Changing a minibinder against an Acidobacteriota protein

The target is a putative restriction endonuclease domain-containing protein from an Acidobacteriota bacterium.

Target sequence: MAKDGSRAETERQATMHTGPLGSTIHVLHADPQTVVALASIDWNRSFRRVYLDPVRGLITLMAPSRLHEELARTLDHVVDVAASALTGAVKGLLAARLREPTAPPGTGMEPDCAFYVGEKARAYRAALAEGKEAADAFFDANAPDLVVEVEITSADESKIERYADLGVRELWLLQNPDGSGTPRAEFLALRPRTAPRRLASSNVLGGLTPDDVCEAVAGVRLSVTRDERTAAVARIVRRRQRASVRVREADTPYARSG

Starting binder sequence: MDKDDFIEFLEDLIVEASKAKTLEELIEEINKSLDKAQEKFDEMEEDSDDEEEEEIEEIREDFRDFFVDKVIIRLEELKKKK

This is the structural model for those sequences.
Amino acid sequence: MAKDGSRAETERQATMHTGPLGSTIHVLHADPQTVVALASIDWNRSFRRVYLDPVRGLITLMAPSRLHEELARTLDHVVDVAASALTGAVKGLLAARLREPTAPPGTGMEPDCAFYVGEKARAYRAALAEGKEAADAFFDANAPDLVVEVEITSADESKIERYADLGVRELWLLQNPDGSGTPRAEFLALRPRTAPRRLASSNVLGGLTPDDVCEAVAGVRLSVTRDERTAAVARIVRRRQRASVRVREADTPYARSG
Amino acid sequence: MDKDDFIEFLEDLIVEASKAKTLEELIEEINKSLDKAQEKFDEMEEDSDDEEEEEIEEIREDFRDFFVDKVIIRLEELKKKK
Repeated sequence: MAKDGSRAETERQATMHTGPLGSTIHVLHADPQTVVALASIDWNRSFRRVYLDPVRGLITLMAPSRLHEELARTLDHVVDVAASALTGAVKGLLAARLREPTAPPGTGMEPDCAFYVGEKARAYRAALAEGKEAADAFFDANAPDLVVEVEITSADESKIERYADLGVRELWLLQNPDGSGTPRAEFLALRPRTAPRRLASSNVLGGLTPDDVCEAVAGVRLSVTRDERTAAVARIVRRRQRASVRVREADTPYARSG
Repeated sequence: MDKDDFIEFLEDLIVEASKAKTLEELIEEINKSLDKAQEKFDEMEEDSDDEEEEEIEEIREDFRDFFVDKVIIRLEELKKKK
């Protein structure tokens, strides 16, 4: 253990580092009252992803790289197409700031992507039709079904705990350990105050695997038209749906008995 | 505007905001400074070529770093004043 005694009591409360996709990330630590006060600053004027958590004494400010935004947009499209086909309804929430209804104004966290699917997507559409106030109330009361983070660092474990506490059921983490832009994916089932559990396939998007998602991402990234991007995802979805049909047919002894 | 004038403009915005005497004033001045900085970055980017765009992005990263440091320093000073 090598501590620099020349830095006693003046340890920097703010650090800057580069994420695995090249994003610039500032991490600030401060007491809860300071975090609440700083939440009144319009950080989004300079940073496109912010996380302000007075309970944990943490502010994270990210300026996403071009690669980060490309992957986030790609995953937004992958989920939009896949969720439409697999659940019948999807509403993308982009980087809308998630927080408890009782949290101080301006606090919370902005995911790379967030979604309502199925029943929640249809309910959110109904709230939107009623107007902004109803939609905001719905959003404040209902966590996304799925959140996606495309750039994870070792400092991000507090985000995972926070999403679980907010009621997000499933989190997709893209990992890019060599900085190449070819991600690996990990799916986590989340419950409040419970350690996350790794999933072999998505509960929210019926049977999609991390490998399916990475393959869809690769296909979308090579696509230059809307039709191509949609087809790349649709191919993966159809393959998964066919695998489900074959399992049911294999379990049914109908072919020999008549 | 040349590169040095641009950098000085950005630094002056943060210095002026950091002169705030209350937390409320600090927040207000910071928000005004962020608006002005974004407007200036937009102006610089409109006429830039690829090489100039890279230089502007480097300045933007330095501005973000300087801005965060100055905000923290000033906030700590204001907390000491009670």

All structures and binding effects here are computed predictions, not experimental findings.

Round 1. Q: In your opinion, does D65K push the binder's predicted affinity up or down? A: Up. Asp65, in the binder's third helix, only grazes the target's His26, whereas lysine packs against Met16 on a target strand. Its longer hydrocarbon stem probably suits the methionine. Although the binder's Asp69 loses its salt bridge to the target's Arg12, this design becomes the reference, the best so far and the basis for further changes.

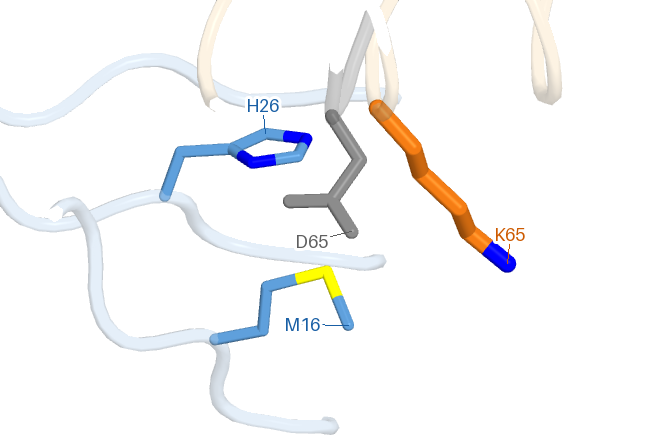
D65K beside the target's Met16 and His26, with the old side chain in gray, the new one in orange and target residues in blue. These views use one predicted model apiece and draw its polar contacts as dashes; the text follows the consensus of the predictions, so the two can differ.

Round 2. Q: Will the target be bound less tightly after I27M/K65E? A: Yes, far less tightly, the model predicts. In the reference, Ile27 of the binder's second helix rests on the target's Ala37 and Ile41, and Lys65 on Met16. The variant has no reliable placement on the target. Flexible methionine may fit the hydrophobic patch poorly, or glutamate may undo what lysine offered, but we cannot separate the two. Neither is kept.

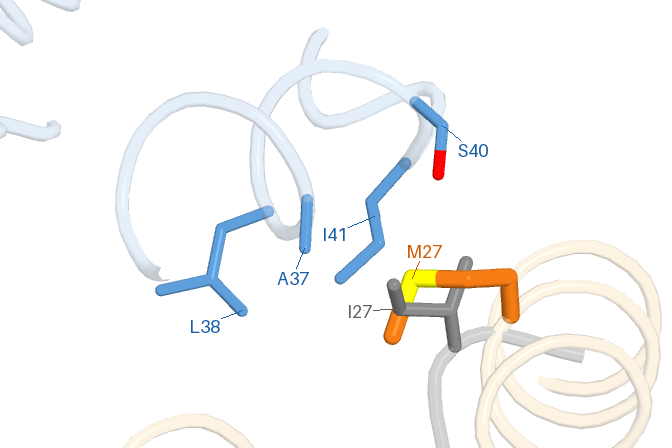
I27M with the target's Ala37, Leu38, Ser40 and Ile41.

Round 3. Q: What outcome would you predict for complex formation after Q38Y? A: Complex formation is predicted to be favoured. Gln38, in the binder's second helix, lies against the target's Arg45. Tyrosine keeps that contact and also packs against and hydrogen-bonds to the target's Ser46, which the binder's Phe67 now touches too. A broad ring with a polar tip seems well matched to these helical residues. Tyr38 joins Lys65 in the reference.

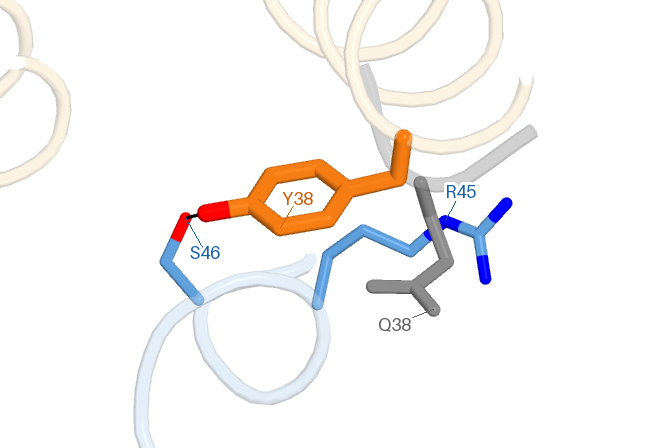
Q38Y with the target's Arg45 and Ser46.

Round 4. Q: Does R64K/F67R make the binder–target association less stable? A: Yes, the modelled association is much less stable. Both positions lie in the binder's third helix. Arg64 hydrogen-bonds to the backbone of the target's Ser46 and packs against Phe47 and Ala63, while Phe67 nestles against Trp43, Ser46 and Phe47. The variant cannot be placed with confidence. Shortening the hydrogen-bond donor could hurt, as could putting a charge among aromatic rings, and both changes are dropped.

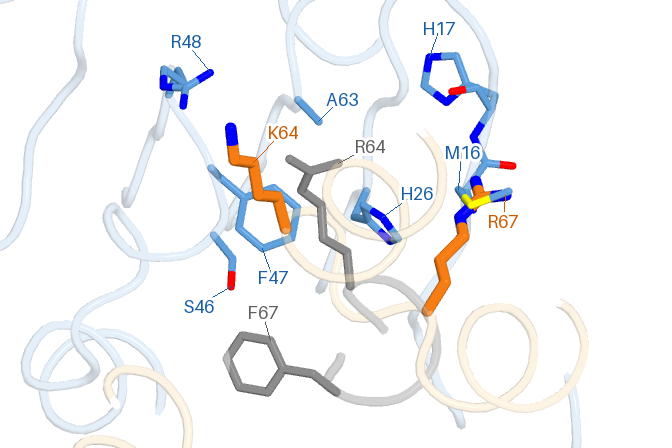
R64K/F67R laid onto the earlier design's pose, with target residues including Ser46, Phe47 and Ala63.

Round 5. Q: Which way do you think R64E moves the predicted affinity? A: Sharply down. The binder's Glu64 still touches the target's Ser46 and Phe47, but arginine's backbone hydrogen bond and its contact with Ala63 are gone. A carboxylate cannot donate to a backbone carbonyl, which may explain part of the loss. The reference keeps Arg64.

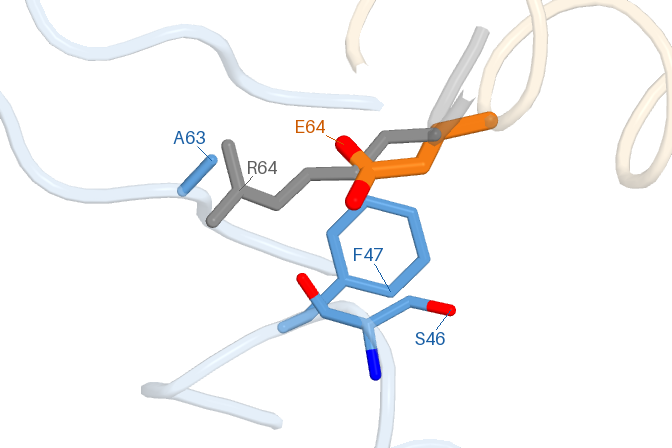
R64E with the target's Ser46, Phe47 and Ala63.

Round 6. Q: Is the target held less tightly after R64I? A: Yes, the predicted hold is far weaker, and no convincing bound arrangement emerges. Isoleucine might seem a good neighbour for the target's Phe47, but it lacks arginine's reach and offers no side-chain hydrogen bond to Ser46. Hydrophobicity alone appears insufficient here, and the change is discarded.

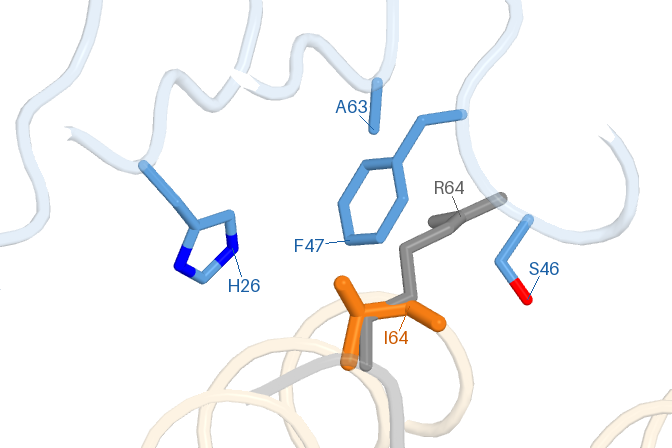
R64I with the target's His26, Ser46, Phe47 and Ala63.

Round 7. Q: Can you predict what I27L/Y38W does to complex formation? A: Complex formation is predicted to be strongly disfavoured. In the reference, the binder's Ile27 meets the target's Ala37, Ser40 and Ile41, and Tyr38 meets Arg45 and Ser46. The variant's position on the target is uncertain. Leucine branches differently from isoleucine, and tryptophan is bulkier than tyrosine and lacks its hydroxyl, so either could spoil the fit. Both are left behind.

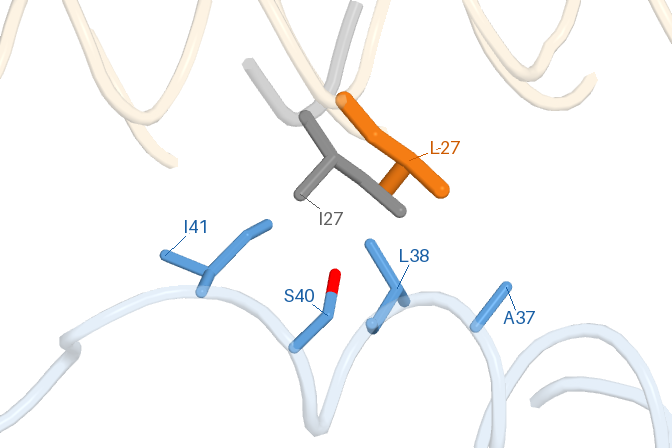
I27L with the target's Ala37, Leu38, Ser40 and Ile41.

Round 8. Q: Does V71R destabilise the association? A: Yes, greatly, according to the prediction. Val71, in the binder's third helix, just brushes the target's Leu38, Ile41 and Trp43, and arginine finds no lasting partner. The second helix gains some contacts, including Ile30 against the target's Trp43, but loses others to Ala37 and Ser40. A long, charged side chain probably sits badly beside this hydrophobic patch. Val71 stays.

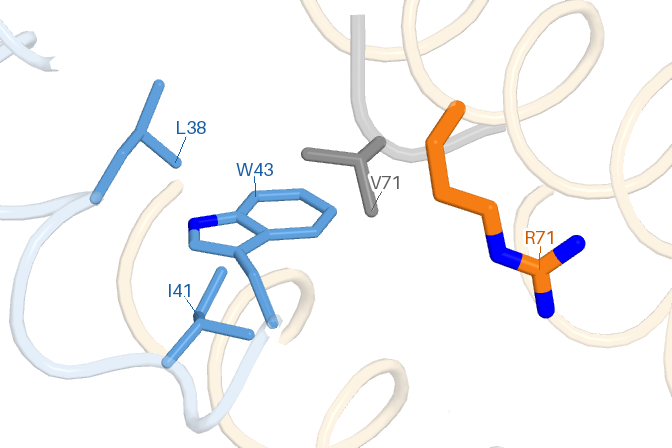
V71R with the target's Leu38, Ile41 and Trp43.

Round 9. Q: Would you expect Y38K to raise or lower affinity? A: It lowers the computed affinity. Lysine still lies against the target's Arg45 but gives up tyrosine's contact and hydrogen bond with Ser46. The binder's Phe67 also loses Trp43, Ser46 and Phe47 as partners, although its Leu34 gains Trp43. Tyrosine may help seat this whole region, and a positive charge beside Arg45 is unlikely to help. Tyr38 is retained.

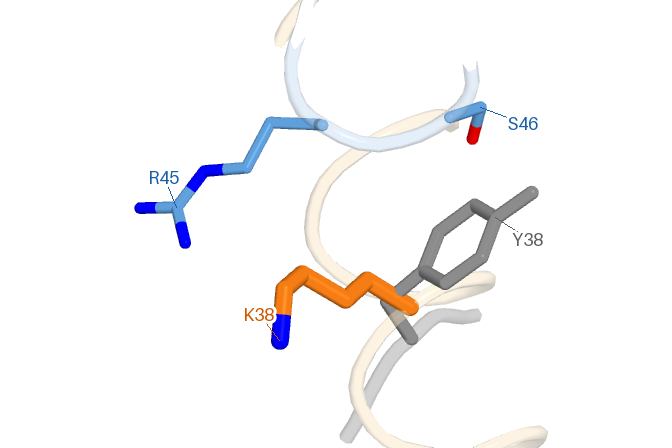
Y38K with the target's Arg45 and Ser46.

Round 10. Q: Will R64H/E76Q loosen the binder's grip on the target? A: Yes, the predicted grip is far looser, with no dependable pose to inspect. Histidine may be too short to reproduce Arg64's bond to the target's Ser46. Further along the binder's third helix, Glu76 packs against the target's Arg12 and hydrogen-bonds to its backbone, and glutamine removes the negative charge there. We cannot assign the loss to either change, and the reference stands.

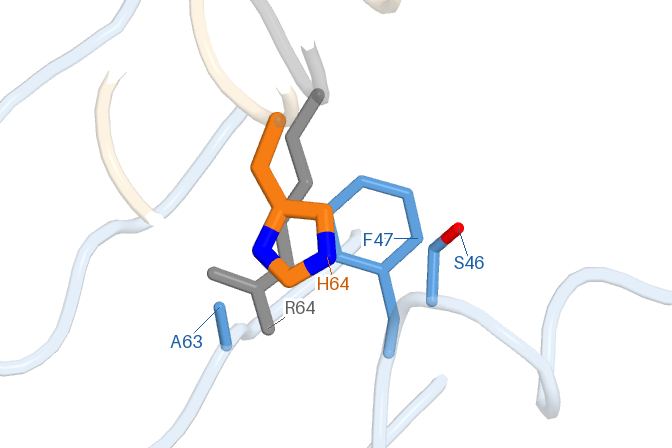
R64H with the target's Ser46, Phe47 and Ala63.

Round 11. Q: What is your prediction for complex formation with N31Y? A: It is predicted to be heavily disfavoured. Asn31, in the binder's second helix, packs against the target's Ile41 and hydrogen-bonds to the backbone of Ser40 and Asp42. With tyrosine, the model settles on no trustworthy complex. A small amide can approach the backbone closely, where a large ring probably cannot fit. Asn31 remains.

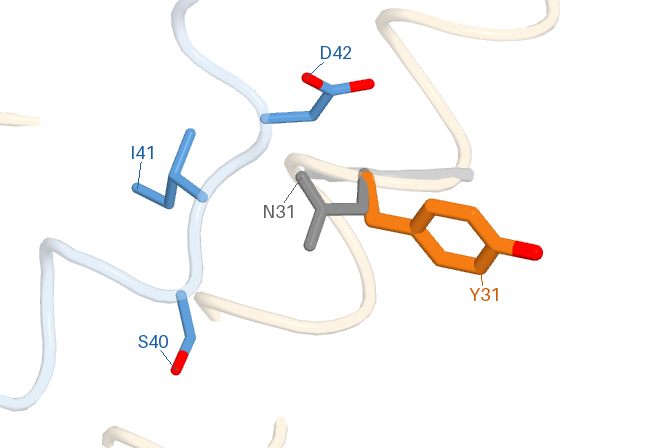
N31Y laid onto the earlier design's pose, with the target's Ser40, Ile41 and Asp42.

Round 12. Q: Is the association less stable with R64Q? A: Yes, it is predicted to be less stable, though the loss is smaller than with glutamate or isoleucine. Glutamine preserves the hydrogen bond to the target's Ser46 backbone and the contact with Phe47, but no longer reaches Ala63. Elsewhere, the binder's Phe67 loses Ser46 and its Lys79 gains a hydrogen bond to the target's Thr34. Keeping a donor at position 64 may limit the damage, but the reference retains arginine.

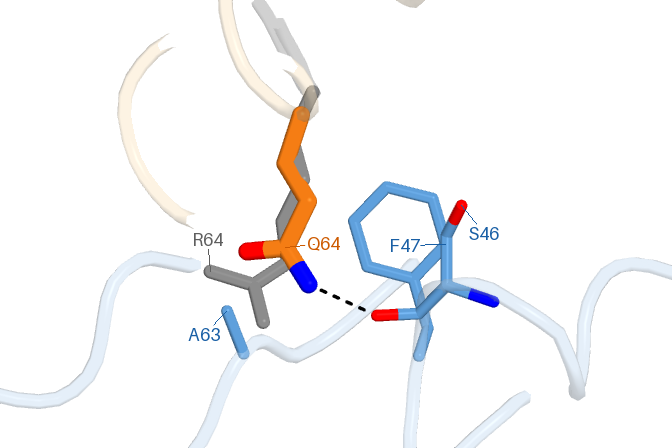
R64Q with the target's Ser46, Phe47 and Ala63.

Round 13. Q: What is your view on E61W: does predicted affinity go up or down? A: Down, by a wide margin. Glu61, in the binder's third helix, has no persistent target contact in this reference, whereas tryptophan packs against the target's Met16. That looks like a gain, so the contacts do not explain the result. The change is not kept.

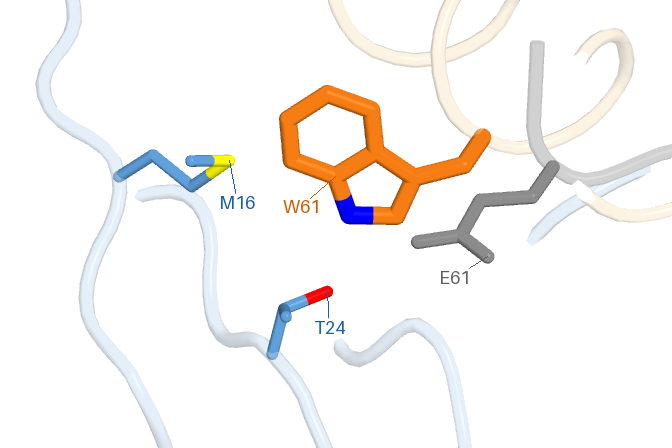
E61W with the target's Met16 and Thr24.

Round 14. Q: Will the target be bound less tightly after V71Y? A: Yes, much less tightly in the model. Tyrosine makes no stable contact with the target patch that valine skims. Along the same binder helix, Lys65, Val68 and Leu75 lose their respective contacts with the target's Met16, Leu28 and Thr34. Together with V71R, this suggests that a large side chain here disturbs how the helices sit. Valine stays.

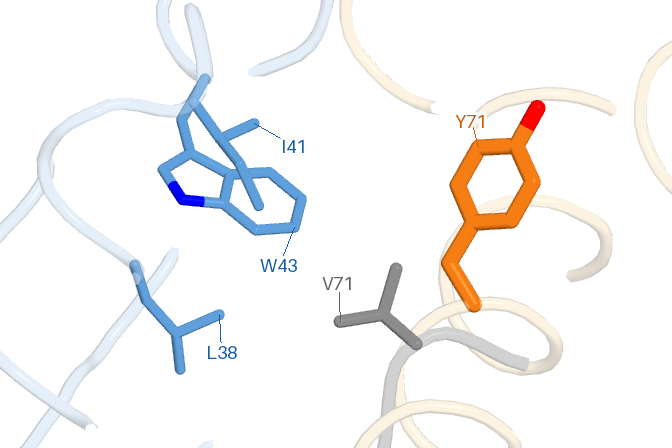
V71Y with the target's Leu38, Ile41 and Trp43.

Round 15. Q: How do you predict I72Q/K80R will affect complex formation? A: Complex formation is predicted to be strongly favoured. In the binder's third helix, Ile72 touches the target's Ala14 and Leu28. Glutamine keeps both, adds Arg12, Gln13 and His29, and hydrogen-bonds to the His29 backbone. Lys80 has no regular partner, whereas Arg80 forms a salt bridge with the target's Glu11, despite the like charge of Arg7 nearby.

The pose also shifts: the binder's Ile30 and Leu34 gain the target's Trp43, its Leu23 moves from Ala37 to Thr34, and its Ile27 and Asn31 let go of Ser40. Polar side chains plausibly suit the target's loop and neighbouring strand, but neither change can be credited alone. Both enter the reference.

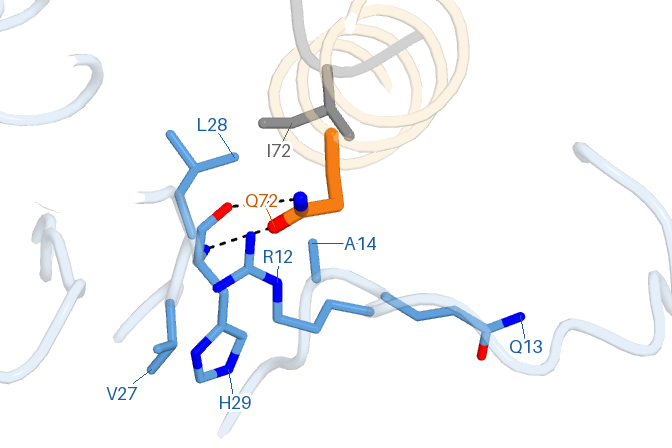
I72Q with target residues including Arg12, Gln13, Ala14, Leu28 and His29.

Round 16. Q: Does E11V/E76K make the association less stable? A: No, predicted stability is about the same. Position 11, in the binder's first helix, has no sustained target contact with either side chain. The binder's Glu76 packs against the target's Glu11 and Arg12 and forms a salt bridge with Arg12, all of which lysine gives up. The binder's Gln72 also loses some packing, while its Arg64 gains the target's His26. The salt bridge seems dispensable, unless something else offsets its loss. The reference is unchanged.

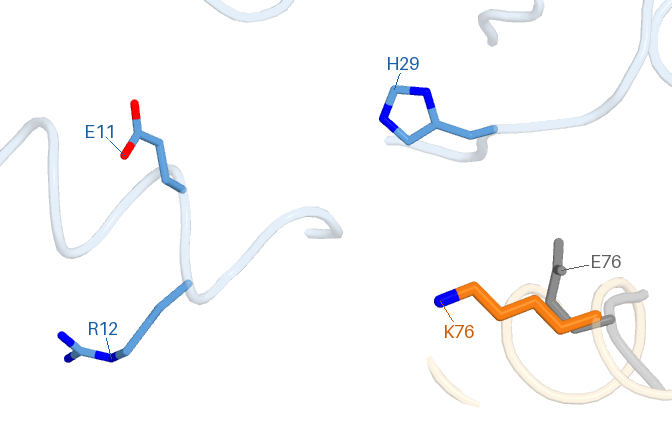
E76K with the target's Glu11, Arg12 and His29.

Round 17. Q: On the present reference, do you think R64Q pushes predicted affinity up or down? A: Neither direction, it seems. Glutamine again keeps the target's Ser46 backbone and Phe47 as partners while losing Ala63. The binder's Glu61, which hydrogen-bonds to the target's Thr24 and His26 in this reference, loses those bonds. The change that was costly in round 12 is now tolerated, perhaps because the interface gained in round 15 depends less on arginine. With no clear gain, Arg64 stays.

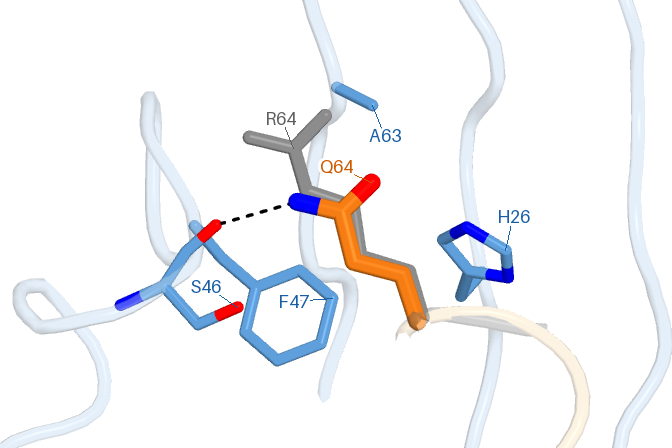
R64Q with the target's His26, Ser46, Phe47 and Ala63.

The best design overall comes from round 15 and carries Q38Y/D65K/I72Q/K80R. Its interface is modelled with confidence, and it is predicted to bind far better than the starting design.

Final binder sequence: MDKDDFIEFLEDLIVEASKAKTLEELIEEINKSLDKAYEKFDEMEEDSDDEEEEEIEEIREDFRKFFVDKVQIRLEELKRKK

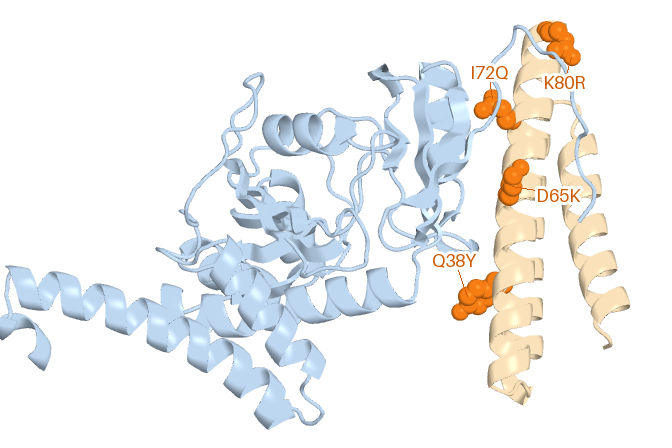
The whole final complex, with the target in pale blue, the binder in pale orange and side chains that differ from the start as orange spheres.

What, then, does this target want? The predictions favour two binder helices with a hydrophobic centre and well-placed polar groups around it. In the second helix, Ile27, Ile30 and Leu34 cover the target's Ala37, Ile41 and Trp43. A small amide at position 31 bonds to the Asp42 backbone, while Asp35 and an aromatic Tyr38 meet Arg45.

In the third helix, the binder's Val68, Val71 and Leu75 supply compact hydrophobic surfaces for the target's Phe47, Leu28 and Leu38. Position 64 does best with a donor that reaches the Ser46 backbone: arginine, or glutamine once Gln72 and Arg80 are present. Lysine at 65 suits Met16, and Gln72 and Arg80 are favoured as a pair, engaging the His29 backbone and the target's Glu11.

The predictions argue against large side chains at binder positions 31, 61 and 71, lysine at 38, and glutamate or isoleucine at 64. They also advise caution with replacing Ile27 or Phe67, although those positions are tested only in paired changes.